# A minibinder against a DUF86 domain-containing protein from Acidimicrobiia

Target sequence: MTPAGPDREVVGRRLRALDDALADLEILRDVSVDRLRAEPLTRAAAERLLQVVVDLAIDVNAHLVVTALGRAPATGRESFTLLVDVGAIDQELADRLAPSAGLRNVLVHRYTDIRVELVAAAIGPVLDDFAAYVRAVATHIA

Starting binder sequence: MSSIAESLRKAYSLIEKLSDPASRAKKKRIFYDFIVGLFDNGEFNEELAGEALKEFESEPLTPEEQEILRLLKEVFEALLN

Here is the predicted structure of the unmutated complex.
């Protein structure tokens, strides 16, 4: 079931915000760990953009899941899994995206050197998988 | 030791080059689960990261997949010490 007018407009706005965040994050795709350590503003931007991408996607998932299935997802991870039942993404993409909900937990805890390493390592995968997400969901609501 | 980020980026790059789409999708999922275990709730969760590695090894691996596993184990060992 695809969303009707107002829900479609809300989802569309979230997808545009997500796409904008991905465009900004793309600037940092190959950022070095050394640069992230040395440049607090660049580090904050990378961390914030990763958080924004995952959070916007989970919000979109919740709207789609409630509309189609009549219930809210219990977790961010489940929100991606249930999108298969909605018909918005295929199983292969859901399998790739569901763990990304856990990155949110990484980003909300205290800064450490290991966190910078994980942020640097996550940018490429997030860019690739969430570009596919945006395309699939945009098609679903079109 | 190599940078943790360098090993993780290399591992991800190799996962993207896997030719079997089902294996590629599964290994990407495990990769994310592993990363989450490296910094679970602010701490290295050896059990959670270790379970991801066990799942990675749950089936016979191609040489390319063996190299991915080697890189992930290198990260795991670096955090154990």
């Amino acid at each position: 079931m695809t969303p009707a007018g107002p829900d479609r407009e809300v989802v569309g706005r979230r997808l545009r915000a997500l796409d904008d965040a991905l465009a900004d994050l793309e600037i940092l795709r190959d950022v070095s760990v050394d640069r992230l350590r040395a440049e607090p503003l660049t580090r904050a931007a990378a961390e914030r953009l990763l958080q924004v991408v995952v959070d916007l996607a989970i919000d979109v998932n919740a709207h789609l899941v409630v509309t189609a299935l009549g219930r809210a997802p219990a977790t961010g991870r489940e929100s991606f899994t249930l999108l298969v039942d909605v018909g918005a993404i295929d199983q292969e993409l859901a399998d790739r995206l569901a763990p990304s909900a856990g990155l949110r937990n990484v980003l909300v805890h205290r800064y450490t050197d290991i966190r910078v390493e994980l942020v640097a390592a996550a940018i490429g995968p997030v860019l690739d998988d969430f570009a596919a997400y945006v395309r699939a969901v945009a098609t679903h609501i079109a | 030791m190599s940078s943790i980020a360098e090993s993780l980026r290399k591992a991800y790059s190799l996962i993207e080059k896997l030719s079997d789409p089902a294996s590629r999708a599964k290994k990407k999922r495990i990769f994310y689960d592993f990363i989450v275990g490296l910094f679970d709730n602010g701490e290295f969760n050896e059990e959670l990261a270790g379970e991801a590695l066990k799942e990675f090894e749950s089936e016979p691996l191609t040489p390319e997949e063996q190299e991915i596993l080697r890189l992930l184990k290198e990260v795991f060992e670096a955090l154990l010490n």

The site was largely helical. Binder helix 1 lay along the target from Glu117 to Asp128 and reached the loop around Val31. Binder helix 2 covered a nonpolar target patch that included Pro99, Leu103, Leu118 and Pro125, with the charged Glu92, Arg96 and Asp129 at its edge.

All structures and outcomes were computed rather than measured, so each statement about binding is a prediction from a modelled interface. Each round mutated the running best and was compared with it.

## The target's Val31 loop and the region around His109 and Ile114

Lysine in place of binder Arg9, the first mutation, was predicted to impair binding. The arginine had hydrogen-bonded to the backbone of target Val31 and Ala120. The variant could not be placed reliably, but lysine's single amino group may bridge those sites less well than arginine's broad guanidinium group. Arg9 stayed.

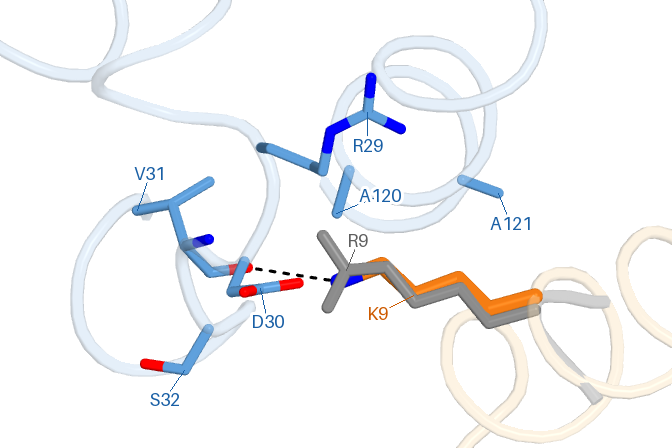
Lysine (orange) in place of binder Arg9 (gray), with target residues including Val31 and Ala120 in blue. In every panel, a dashed line is a polar contact in that particular model; the text counts only contacts that most of the models share.

In round 2, phenylalanine in place of Leu79, on binder helix 4, was computed to be unfavorable. Leucine had rested against target Ile114. An aromatic ring may be too bulky there, though no dependable model of the complex emerged to show it. Leucine was retained.

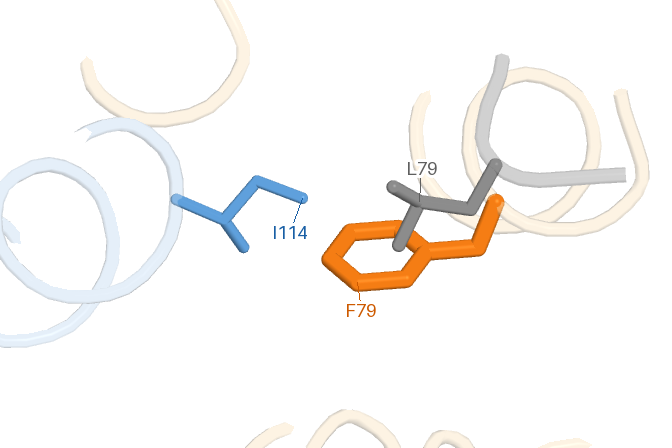
Phenylalanine in place of binder Leu79, beside target Ile114.

Threonine in place of Asn41, in a binder loop, had an essentially neutral predicted effect. A hydrogen bond to target His109 gave way to a glancing contact with target Asn105, while binder Ser3 and Ile4 lost contacts with target Glu117 and Ile114, respectively. These interactions seemed to matter little, and the starting design remained the running best.

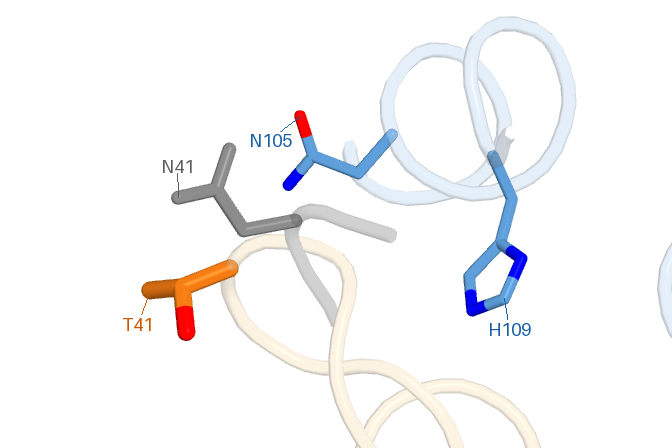
Threonine in place of binder Asn41, with target Asn105 and His109.

## Helix 1 and the charged edges of the site

Round 4 put lysine in place of binder Glu16 and was predicted to improve binding. Glutamate had sat near the like charge of target Asp128. Lysine formed a salt bridge with it, which apparently outweighed its own proximity to target Arg29. Binder Tyr12 gained contact with target Gly124 and binder Phe31 with target Pro125, although Ser3 lost its hydrogen bond. Lys16 was carried forward.

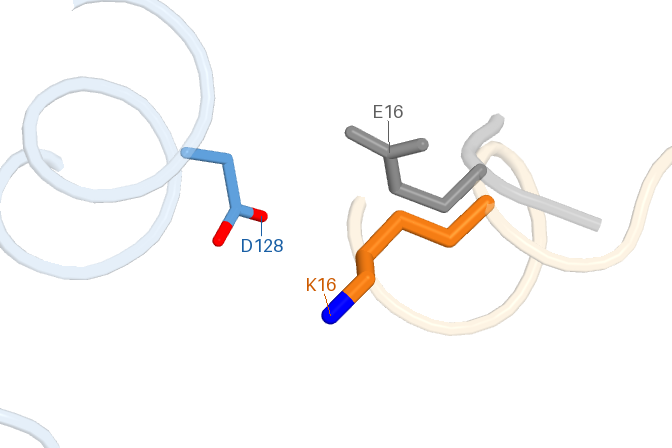
Lysine in place of binder Glu16, beside target Asp128.

Next came lysine in place of binder Arg9 together with isoleucine in place of Leu14. The predicted effect was negative, and neither was kept. Lysine still bonded to the backbone of target Val31 and touched Ala120 and Ala121, but the hydrogen bond to Ala120 and the contact with Asp30 were gone. Binder Phe31 also left target Pro125. Position 14 had no lasting target contact with either side chain, so lysine, already unfavorable alone, was the likelier cause.

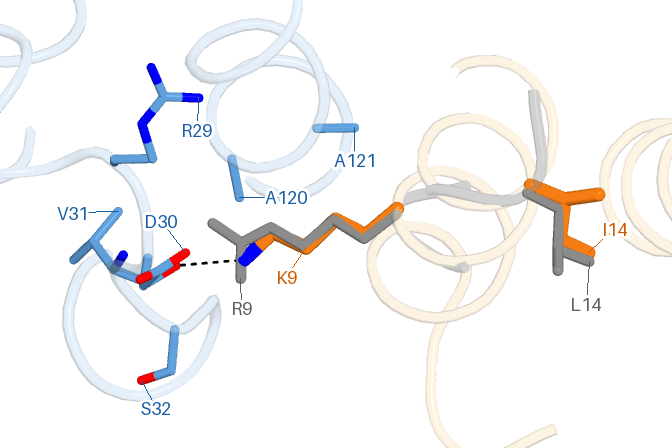
Lysine and isoleucine in place of binder Arg9 and Leu14, with target Arg29 to Ser32, Ala120 and Ala121.

Phenylalanine in place of binder Tyr12, paired with isoleucine in place of Val36, was computed to be strongly unfavorable. Tyrosine had lain against target Gly124 and Pro125 and hydrogen-bonded to Asp128, while valine had touched target Gly102. The variant had no credible bound arrangement and was dropped. Loss of the hydroxyl, added bulk at position 36, or both could have been responsible.

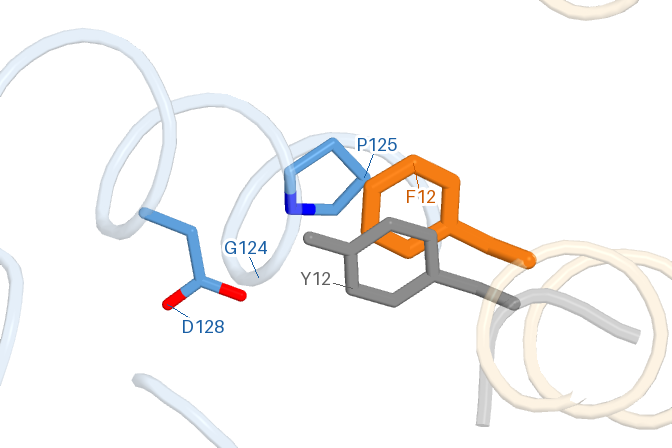
Phenylalanine in place of binder Tyr12, with target Gly124, Pro125 and Asp128.

For arginine in place of Ala25, on binder helix 2, the predicted effect was negative. Arginine kept alanine's contact with target Glu92 and added a salt bridge to it, so its own contacts did not explain the result. Binder Phe31 did lose contact with target Pro125, and a positive charge may have been unwelcome near target Arg96. The running best was unchanged.

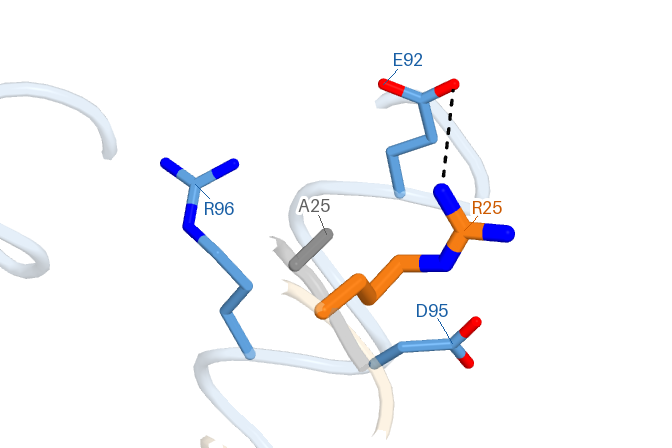
Arginine in place of binder Ala25, with target Glu92, Asp95 and Arg96.

In round 8, asparagine in place of binder Arg9 was predicted to impair binding severely and was discarded. No trustworthy complex was obtained. Asparagine can donate hydrogen bonds, but it was probably too short to reach the target backbone at Val31 and Ala120 as arginine had.

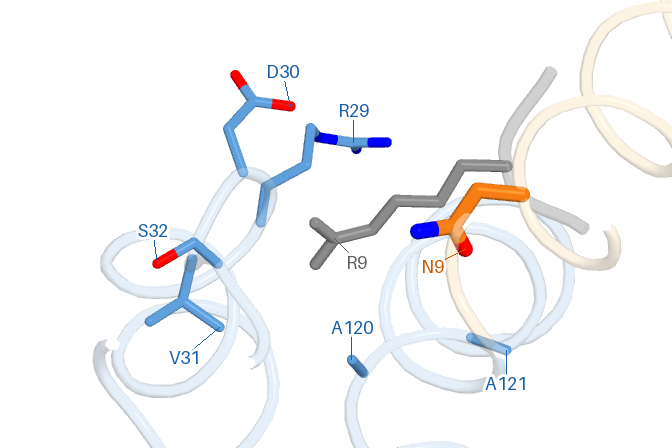
Asparagine in place of binder Arg9, with target Arg29 to Ser32, Ala120 and Ala121.

Leucine in place of binder Tyr12 had a large negative predicted effect, and tyrosine stayed. The variant's placement was uncertain. Leucine lacks both the flat ring that covered target Gly124 and Pro125 and the hydroxyl that reached Asp128, which suggested that nonpolar bulk alone was insufficient here.

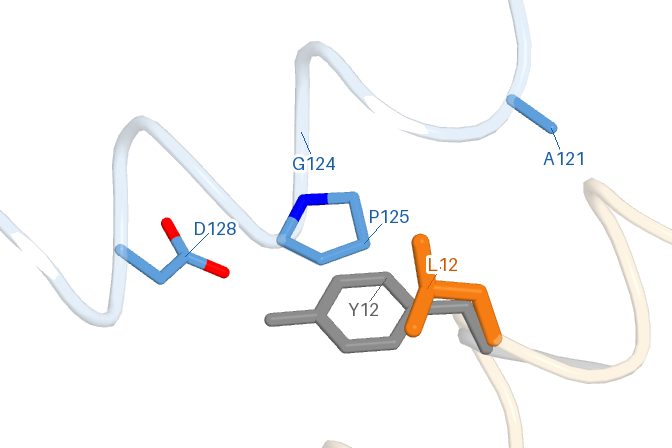
Leucine in place of binder Tyr12, laid onto the earlier design's pose, with target Ala121, Gly124, Pro125 and Asp128.

## The surface around target Pro125 and Arg96

Round 10 combined tryptophan in place of binder Tyr32 with leucine in place of Ile35, and was computed to be strongly favorable. Tryptophan gave up tyrosine's hydrogen bonds to the backbone of target Pro125 and Val126 but kept the one to Asp129. Its larger ring still met target Pro99, Leu103 and Pro125, and now also pressed against Arg96, Ser100 and Val126.

Isoleucine had only grazed target Leu103 and Leu118, whereas leucine settled against Ala122. Binder Arg9 also gained a hydrogen bond to the backbone of target Arg29. Fuller packing plausibly explained the gain, though the credit could not be divided between the mutations. Both entered the running best.

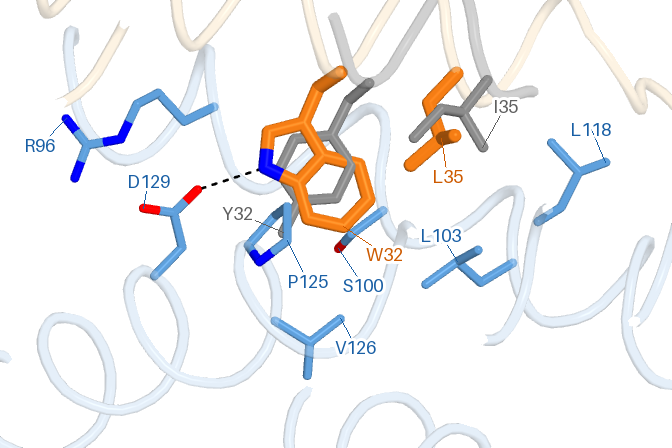
Tryptophan and leucine in place of binder Tyr32 and Ile35, with target residues including Arg96, Leu103, Leu118, Pro125 and Asp129.

Phenylalanine in place of binder Tyr12, now tried alone, was predicted to impair binding and was not adopted. The ring touched target Pro125 and Asp128, but the hydrogen bond to Asp128 and the contact with Gly124 disappeared. Because these side chains differ only by a hydroxyl, the comparison pointed to that group's value.

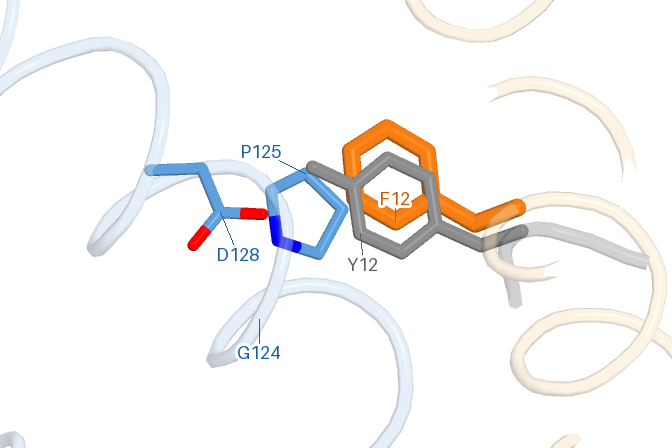
Phenylalanine in place of binder Tyr12, near target Gly124, Pro125 and Asp128.

With glutamate in place of binder Ala25, the predicted effect was positive. Glutamate formed a salt bridge with target Arg96 while still touching the like-charged Glu92, and binder Arg9 lost its bond to target Arg29. Set beside the arginine result, this suggested that complementing target Arg96 mattered more than complementing Glu92. Glu25 was kept.

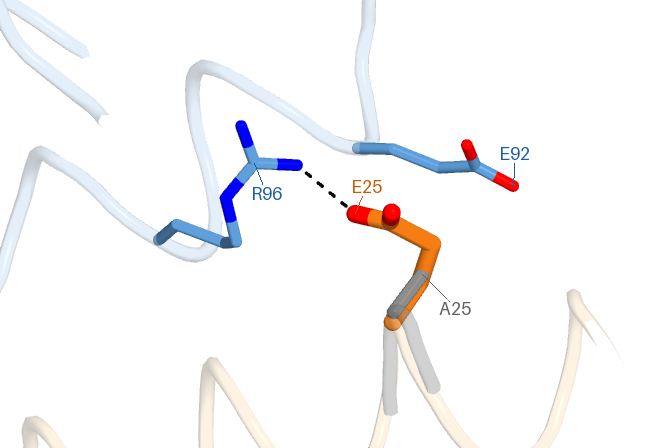
Glutamate in place of binder Ala25, with target Glu92 and Arg96.

## The nonpolar face of helix 2 and neighboring helix 1

In round 13, leucine in place of binder Val36 was computed to be about neutral. Valine had by then rested on target Pro99, and leucine reached Gly102 and Leu103 as well. Binder Arg9 and Leu35 gained contacts, while binder Phe39 lost target Leu103. The added contacts brought no clear predicted benefit, so valine stayed.

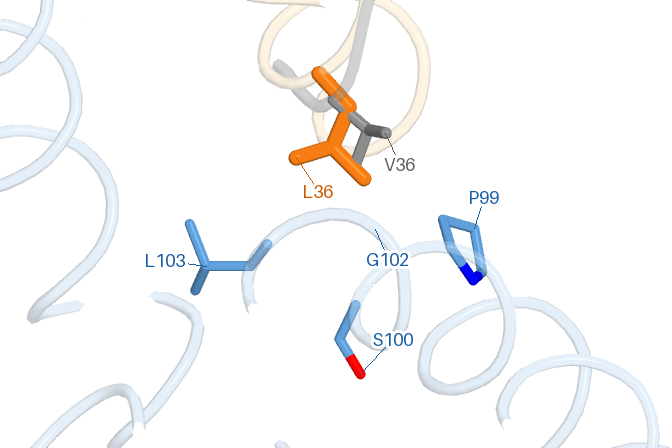
Leucine in place of binder Val36, with target Pro99, Ser100, Gly102 and Leu103.

Glycine in place of binder Phe39 was predicted to improve binding and joined the running best. The ring had lain against target Leu103, Val106 and Leu118, whereas glycine only skimmed the surface. However, a backbone hydrogen bond appeared between binder Leu38 and target His109, binder Val36 shifted from target Pro99 to Gly102, and binder Arg9 regained its bond to target Arg29. Binder Ile4 lost contact with target Ile114. Removing the ring may have let this end of the helix sit closer.

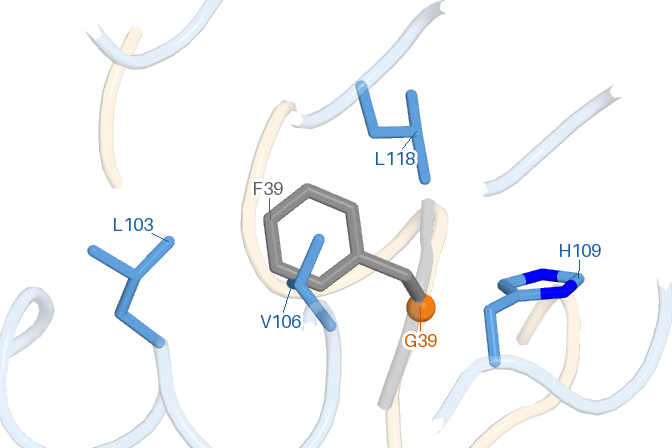
Glycine in place of binder Phe39, with target Leu103, Val106, His109 and Leu118.

Glycine in place of binder Leu35 was computed to be highly unfavorable, and leucine was retained. No convincing bound structure resulted. The mutation removed the side chain that met target Ala122, and glycine's flexibility may also have weakened the helix.

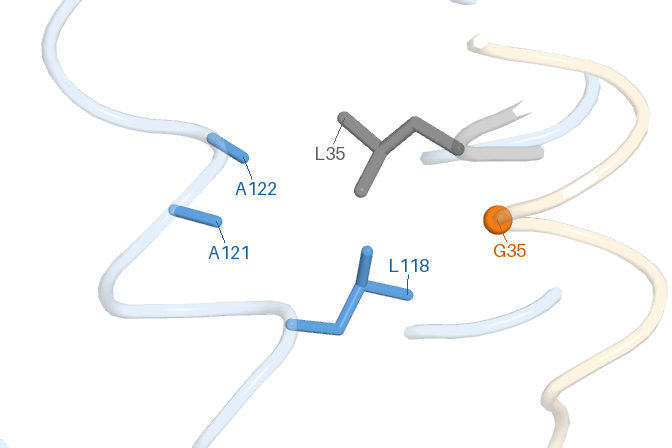
Glycine in place of binder Leu35, with target Leu118, Ala121 and Ala122.

Round 16 put lysine in place of binder Tyr12, with a large negative predicted effect. The variant could not be positioned with confidence and was set aside. Lysine could in principle pair with target Asp128, but binder Lys16 already did so, and a flexible chain probably could not replace the ring over target Gly124 and Pro125.

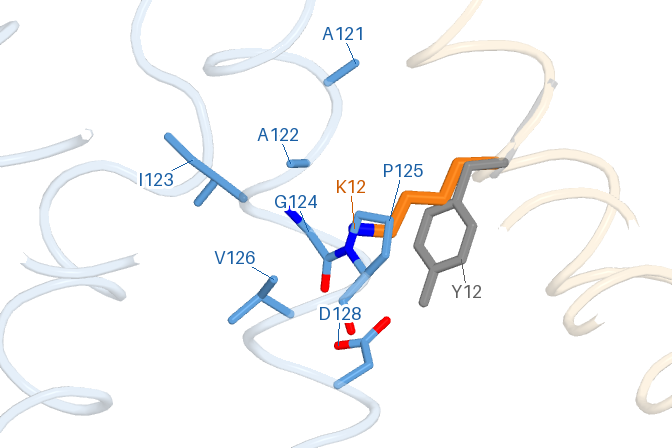
Lysine in place of binder Tyr12, laid onto the earlier design's pose, with target Ala121 to Val126 and Asp128.

## The whole interface

The overall best design came from round 14 and was predicted to bind far better than the start. It carried Lys16, Glu25, Trp32, Leu35 and Gly39.

Final binder sequence: MSSIAESLRKAYSLIKKLSDPASREKKKRIFWDFLVGLGDNGEFNEELAGEALKEFESEPLTPEEQEILRLLKEVFEALLN

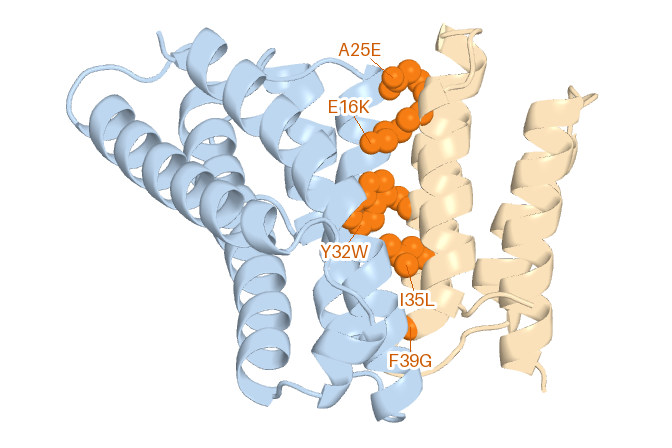
The final complex, with the target pale blue, the binder pale orange and side chains that differ from the start as orange spheres.

On binder helix 1, the predictions favored arginine at position 9 to reach the target backbone, tyrosine at 12 to cover target Gly124 and Pro125 while bonding to Asp128, and a positive charge at 16 facing that same aspartate.

On helix 2, they favored glutamate at 25 opposite target Arg96, and tryptophan at 32 together with leucine at 35 on the nonpolar patch. Position 36 accepted valine or leucine. Glycine was preferred to phenylalanine at 39, and in the final model the following binder loop engaged target His109 and Arg110 through Gly42 and Glu43.

The predictions argued against shortening binder Arg9, removing the ring or hydroxyl of Tyr12, and placing arginine at 25, glycine at 35 or phenylalanine at 79.